Student: The target is adenylate kinase from the Terrabacteria group: MQQNKMVVLITGASHTGKTLLAQKLLEKYKYSVLSIDLLKMGLIRSKNTDLTPKDDEELGFYLWKIVKEIVKTAVENKQNLIVEGCYIPFTWKQDFTEEYLKDILYQVWKNRKLL

The starting nanobody, numbered sequentially like the target, is: QVQLVESGGGLVQAGGSLRLSCAVSGRISRRSALGWFRQAPGKEREFVATIIVVLDLELYADSVKGRFTISRDTAKNMVFLQMNSLKIEDTALYYCAVLKYSDGKDFTDAEDYDYWGQGTQVTVSS

Backbone model:
Amino acid sequence: MQQNKMVVLITGASHTGKTLLAQKLLEKYKYSVLSIDLLKMGLIRSKNTDLTPKDDEELGFYLWKIVKEIVKTAVENKQNLIVEGCYIPFTWKQDFTEEYLKDILYQVWKNRKLL
Amino acid sequence: QVQLVESGGGLVQAGGSLRLSCAVSGRISRRSALGWFRQAPGKEREFVATIIVVLDLELYADSVKGRFTISRDTAKNMVFLQMNSLKIEDTALYYCAVLKYSDGKDFTDAEDYDYWGQGTQVTVSS
């Protein structure tokens, strides 16, 4: 059965690259992963921004402007992509029309049982 | 409105197999998840397995991985849990649950699931 191509946004209380969901998406469907933390450090070190790692609120706005366009591109190209990290705003849906939203899934990793 | 009725529980010897069924009534969308949770006496409900509808993807708790298989019959609106190689620690009340709209939720967190059945008892004896 052909599976619909999806972009999966994953955020959580800690580093999310090891979540059960992310691992299963990679195993079953060979999803690619965009780490927002890696993107952040790449942009800072390449001097594409004067922001520092401590500027979390400003970084959230700056990074999301880039990440949302990457997500749109992945949806348009019908690519299976995980986007993971802590800079996904809770208002993220406002940046997408329904044509995109139907192919985006947003997940929050809570991991409450390990506390 | 979603209603869930589990069946298929019972007494089984360790090493044995059992298949649970869940009849689902009501609307299930592509944004839903259909899962099984369990609760042993004196413990909190714990995640067992779930199907994420839009992804056609199954997730399993580490404790049941390789032994349990979740599946669904979409035409009959049924969810199943095949339990093999049962252990005494699998003894619990097993619940079918639905997470109706999954955005912003954790598929493995019982507190994020909206609708619950009344449960079916599984007792594994030595």

Tutor: All structures and binding effects here are predicted, and none has been measured.

Student: What does Asp106Glu/Thr108Ser do in the binder's CDR3?

Tutor: Asp106 packs on target Trp109 and Lys110 and hydrogen-bonds to the latter's backbone, while Thr108 grazes target Leu20 and Trp109. The variant is much less likely to bind, by the model. Glu106 makes only glancing contacts, Ser108 brushes just Leu20, and some CDR2 contacts vanish. Glutamate may be too long for this fit, though neither substitution is isolated.

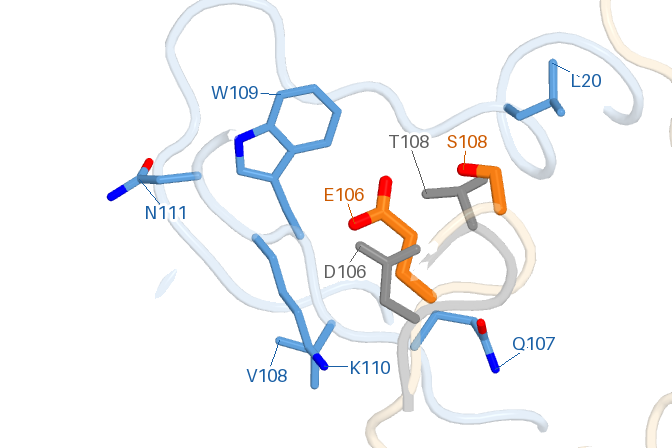
Asp106Glu/Thr108Ser near target Leu20, Trp109 and Lys110, with old side chains gray, new ones orange and target residues blue. Each close-up shows one of several predicted models, with close polar atoms joined by dashes; the text counts only contacts that most of the models share.

Student: And Ile52Ser/Asp112Glu?

Tutor: Ile52 in CDR2 lightly touches target Leu21, and Asp112 in CDR3 forms a salt bridge with target Lys110. The model makes binding far less likely and cannot place the variant confidently. There are no reliable contacts to say which substitution is responsible.

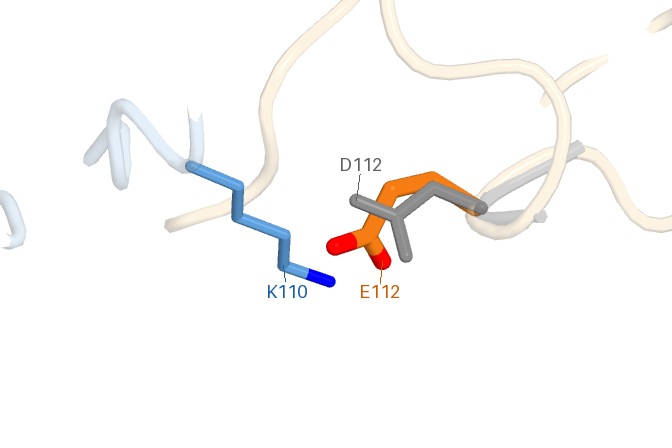
Asp112Glu beside target Lys110, with the variant laid onto the earlier design's pose.

Student: What about Leu57Ile?

Tutor: This CDR2 leucine lies against target Lys24, Leu25, Lys28 and Tyr29. With isoleucine, the binder is less likely to bind, by the model. Of those four contacts only Tyr29 remains, and binder Leu55 loses its hold on target Leu25 and Tyr29. Branching nearer the backbone probably suits this helix face poorly.

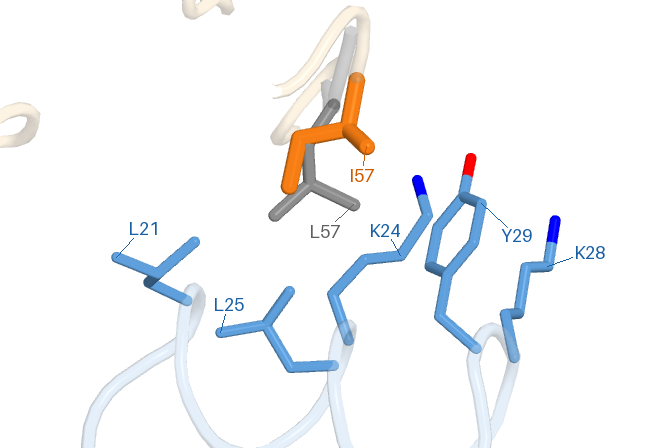
Leu57Ile with target Lys24, Leu25, Lys28 and Tyr29.

Student: How does Lys105Ile fare?

Tutor: The backbone of Lys105, in CDR3, hydrogen-bonds to that of target Val108. Binding becomes much less likely in the prediction. Ile105 merely skims the target strand, and the bond is gone. A side chain can evidently matter even where the contact runs through the backbone, perhaps by shaping the loop.

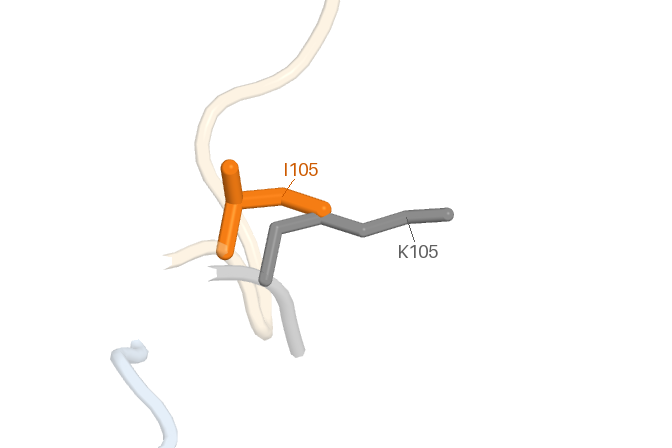
Lys105Ile, with no target residue close enough to be drawn.

Student: What happens with Arg31Ser in CDR1?

Tutor: Arg31 hydrogen-bonds to the backbone of target Leu101 and Ile104. By the model, this variant is far less likely to bind. Ser31 has no steady contact, presumably because it is too short to reach the carbonyls that arginine can.

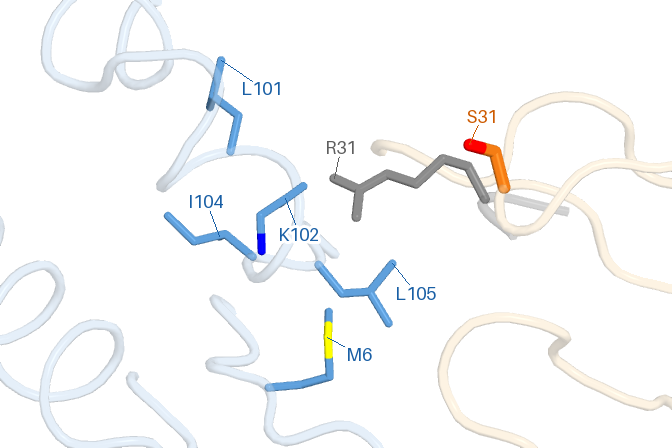
Arg31Ser with target Leu101, Lys102 and Ile104.

Student: And Glu58Gly/Asp103Gly?

Tutor: Glu58 in CDR2 forms a salt bridge with target Lys28, and Asp103 in CDR3 both packs and pairs with target Lys93. The predicted chance of binding falls steeply, and no trustworthy pose emerges. Removing both charges or loosening both loops could explain it, but the two substitutions cannot be separated.

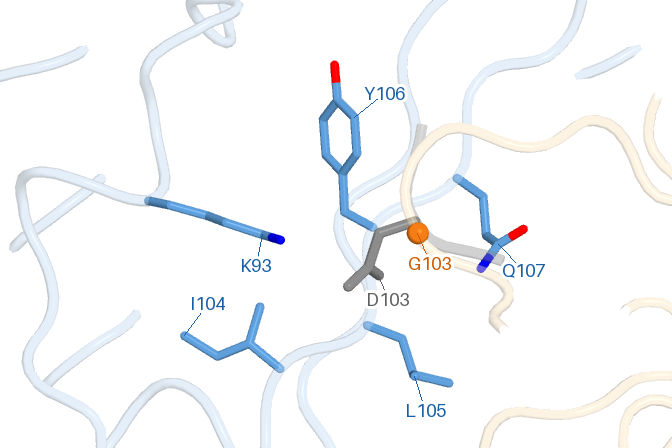
Asp103Gly near target Lys93 and Tyr106.

Student: What does Ser102Asp do?

Tutor: Ser102 in CDR3 makes a backbone hydrogen bond to target Gln107. The variant is more likely to bind, by the model, and becomes the incumbent. Asp102 rests on target Leu105 instead, while binder Val54 loses that contact. Binder Asp109 also gains packing and a salt bridge with target Arg112, so the benefit may come indirectly, from how the loop settles.

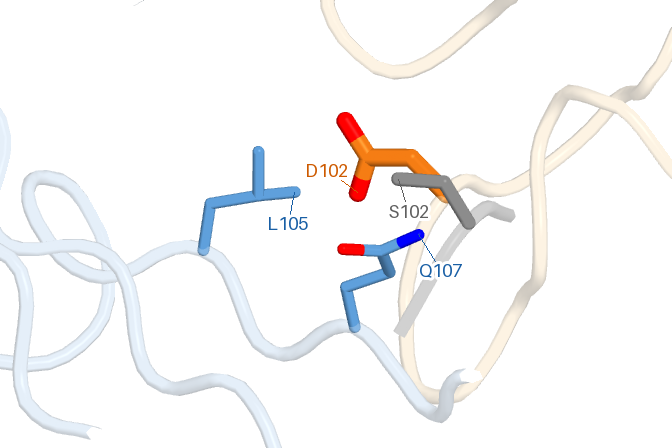
Ser102Asp with target Leu105 and Gln107.

Student: What about Asp56Asn/Tyr101Glu on that background?

Tutor: Asp56 in CDR2 makes backbone hydrogen bonds to target Lys28 and Tyr29, and Tyr101 in CDR3 hydrogen-bonds to target Lys93. The model rates this variant more likely to bind, so both substitutions join Asp102 in the incumbent. Asn56 keeps the same bonds, and Glu101 has no lasting contact. The contacts do not explain the gain, and neither substitution can be credited alone.

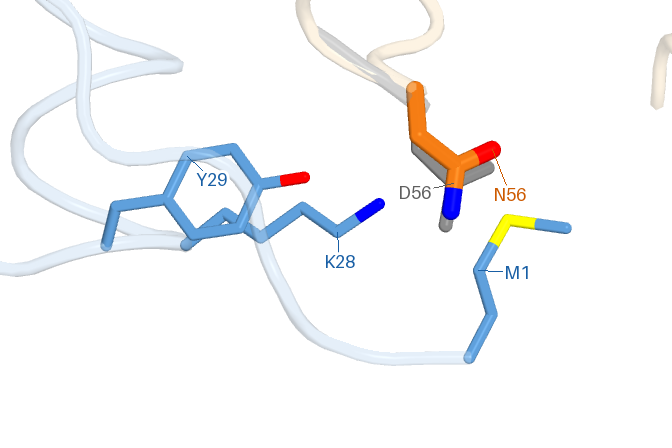
Asp56Asn with target Lys28 and Tyr29.

Student: How does Gly104Arg/Thr108Lys compare?

Tutor: In CDR3, Gly104 pairs backbone to backbone with target Tyr106, and Thr108 brushes target Leu20 and Trp109. The pair is much less likely to bind than the incumbent, by the model. Arg104 packs on target Phe90 and Val108 but loses the backbone bond. Lys108 packs on Leu20, bringing its positive charge close to target Arg112. Disturbed strand pairing and repulsion may both contribute.

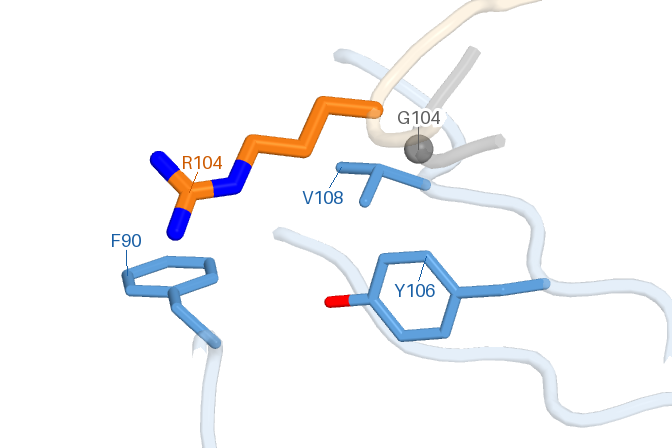
Gly104Arg with target Phe90, Tyr106 and Val108.

Student: And Asn56Phe/Asp112Trp?

Tutor: Asn56 has its backbone bonds to target Lys28 and Tyr29, and Asp112 its salt bridge to target Lys110. Here the model finds binding far less likely. Phe56 reaches target Asn4 but keeps only the Tyr29 bond, while Trp112 finds no steady partner. Losing the salt bridge is a plausible cost, although CDR2 contacts suffer too.

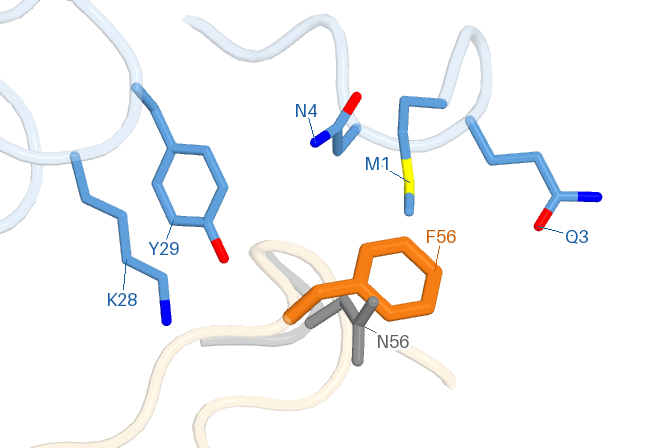
Asn56Phe with target Asn4, Lys28 and Tyr29.

Student: What comes of Leu57Val/Asp102Ser?

Tutor: In the incumbent, Leu57 packs on target Lys24, Leu25 and Lys28, and Asp102 on target Leu105. The variant is much less likely to bind, according to the model. Val57 packs only on target Tyr29, echoing isoleucine, and Ser102 hardly touches the strand. Both probably hurt, since isoleucine at 57 and serine at 102 each fared worse in single comparisons.

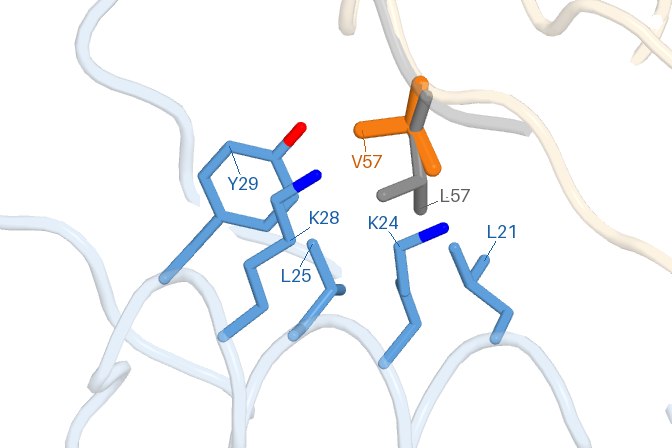
Leu57Val with target Lys24, Leu25, Lys28 and Tyr29.

Student: What about Ile52Leu/Asp103Ser?

Tutor: Ile52 just grazes target Leu21, while Asp103 packs against target Lys93 and forms a salt bridge with it. By the model, binding is far less likely. Leu52 now packs on Leu21, but Ser103 offers Lys93 only a hydrogen bond, and binder Leu55 loses target Leu25, Tyr29 and Leu105. The new packing may displace CDR2, or the missing charge may be the greater cost.

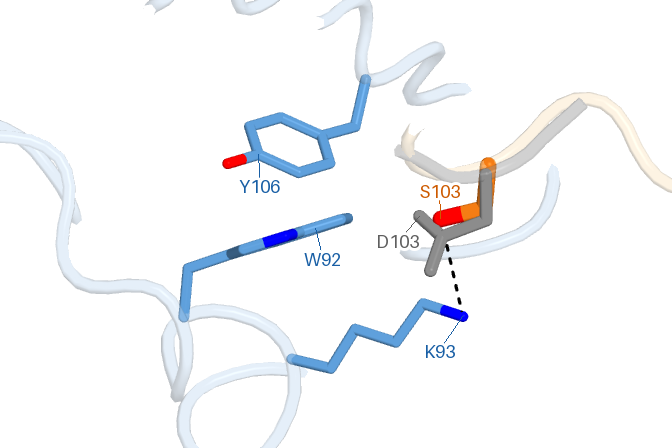
Asp103Ser with target Trp92, Lys93 and Tyr106.

Student: And Leu57Tyr?

Tutor: This replaces the leucine lying on target Lys24, Leu25 and Lys28. The binder becomes much less likely to bind, by the model, which settles on no convincing pose. The ring may be too bulky. Together with isoleucine and valine, this suggests that leucine's shape matters beyond its hydrophobicity.

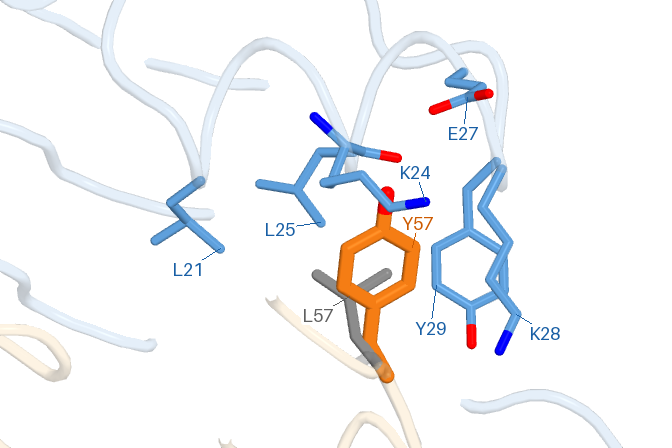
Leu57Tyr near target Lys24, Leu25 and Lys28, with the variant laid onto the earlier design's pose.

Student: What does Gly104Glu do?

Tutor: Gly104 contributes its backbone bond to target Tyr106. The model judges the variant less likely to bind. Glu104 keeps that bond and adds packing on target Tyr106 and Val108, so the contacts do not account for the drop. Since the arginine variant also fell, the loop may need glycine's conformational freedom.

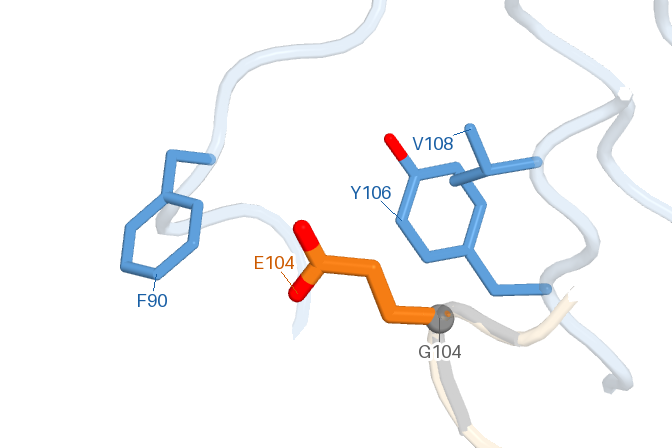
Gly104Glu with target Phe90, Tyr106 and Val108.

Student: How about Asn56Tyr?

Tutor: Asn56 bonds through its backbone to target Lys28 and Tyr29. With tyrosine, binding is less likely in the prediction. Both bonds survive and the ring packs on target Gln2 and Gln3, but binder Phe107 loses target Gln107. As with phenylalanine, reaching the target's N-terminal end may be worth less than the shifts that accompany it.

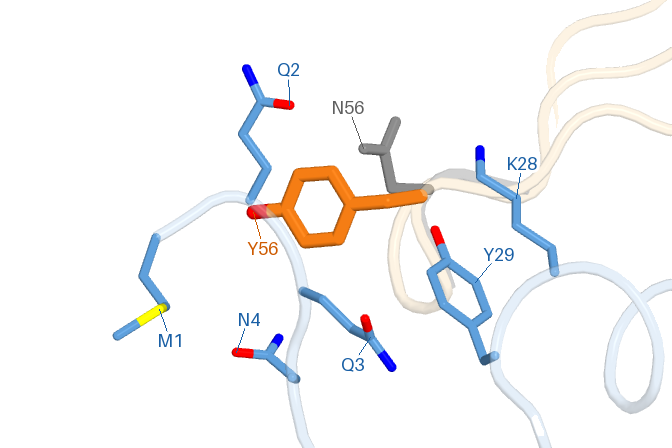
Asn56Tyr with target Gln2, Gln3, Lys28 and Tyr29.

Student: And Val54Pro?

Tutor: Val54 in CDR2 packs on target Met6. This variant is far less likely to bind, by the model. Pro54 trades Met6 for target Leu105, and contacts disappear in all three loops: binder Arg30 with target Lys102, Leu57 with target Lys28, and Phe107 with target Gln107. Proline's rigid backbone may reshape CDR2 and shift the whole binder.

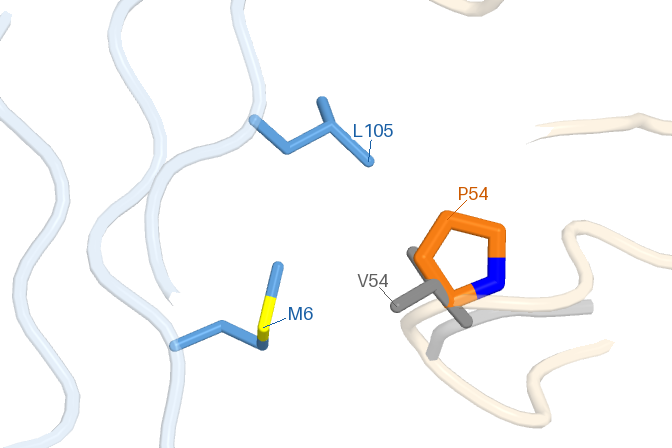
Val54Pro with target Met6 and Leu105.

Student: Which design is best overall?

Tutor: The incumbent carrying Asp56Asn/Tyr101Glu/Ser102Asp. It is more likely to bind than the start, by the model, and its predicted interface is confident. Its sequence is: QVQLVESGGGLVQAGGSLRLSCAVSGRISRRSALGWFRQAPGKEREFVATIIVVLNLELYADSVKGRFTISRDTAKNMVFLQMNSLKIEDTALYYCAVLKEDDGKDFTDAEDYDYWGQGTQVTVSS

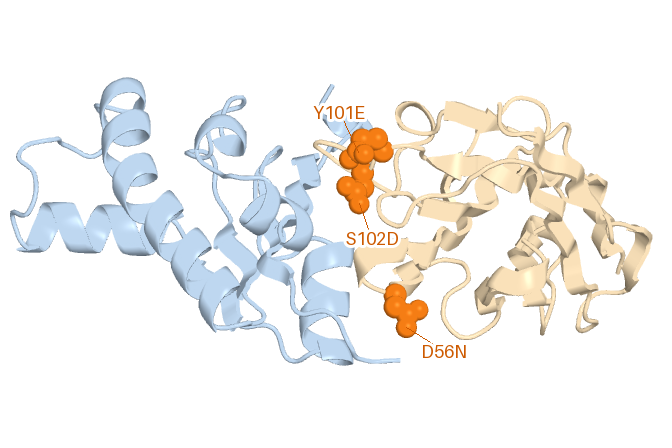
The whole final complex, with the target pale blue, the binder pale orange and side chains that differ from the start as orange spheres.

Student: So what does this target want from a binder?

Tutor: The predictions favor a closely fitted hydrophobic patch. Binder Val54, Leu55, Leu57, Leu59 and Phe107 cover target Met6, Leu20, Leu21, Leu25 and Leu105, along with the stems of Lys24 and Lys28. Leucine is preferred at 57, and a modest polar residue at 56.

They also favor backbone recognition. Binder Gly104 and Lys105 pair with the target strand at Tyr106 and Val108, while Arg30 and Arg31 reach the backbone of target Lys102 and Ile104. Around these, acids meet the target's positive charges: binder Glu58 with Lys28, Asp103 with Lys93, Asp109 with Arg112, and Asp112 with Lys110. Binder Asp106 holds the backbone of that same Lys110, and aspartate is favored over serine at 102. Support for the individual salt bridges is weaker, since those acids were changed only alongside other substitutions or not at all.

In the binder, the predictions argue against proline at 54, aromatics at 56 or 57, branching near the backbone at 57 or 105, serine at 31 and large side chains at 104. Extra contacts alone do not raise the predicted chance of binding.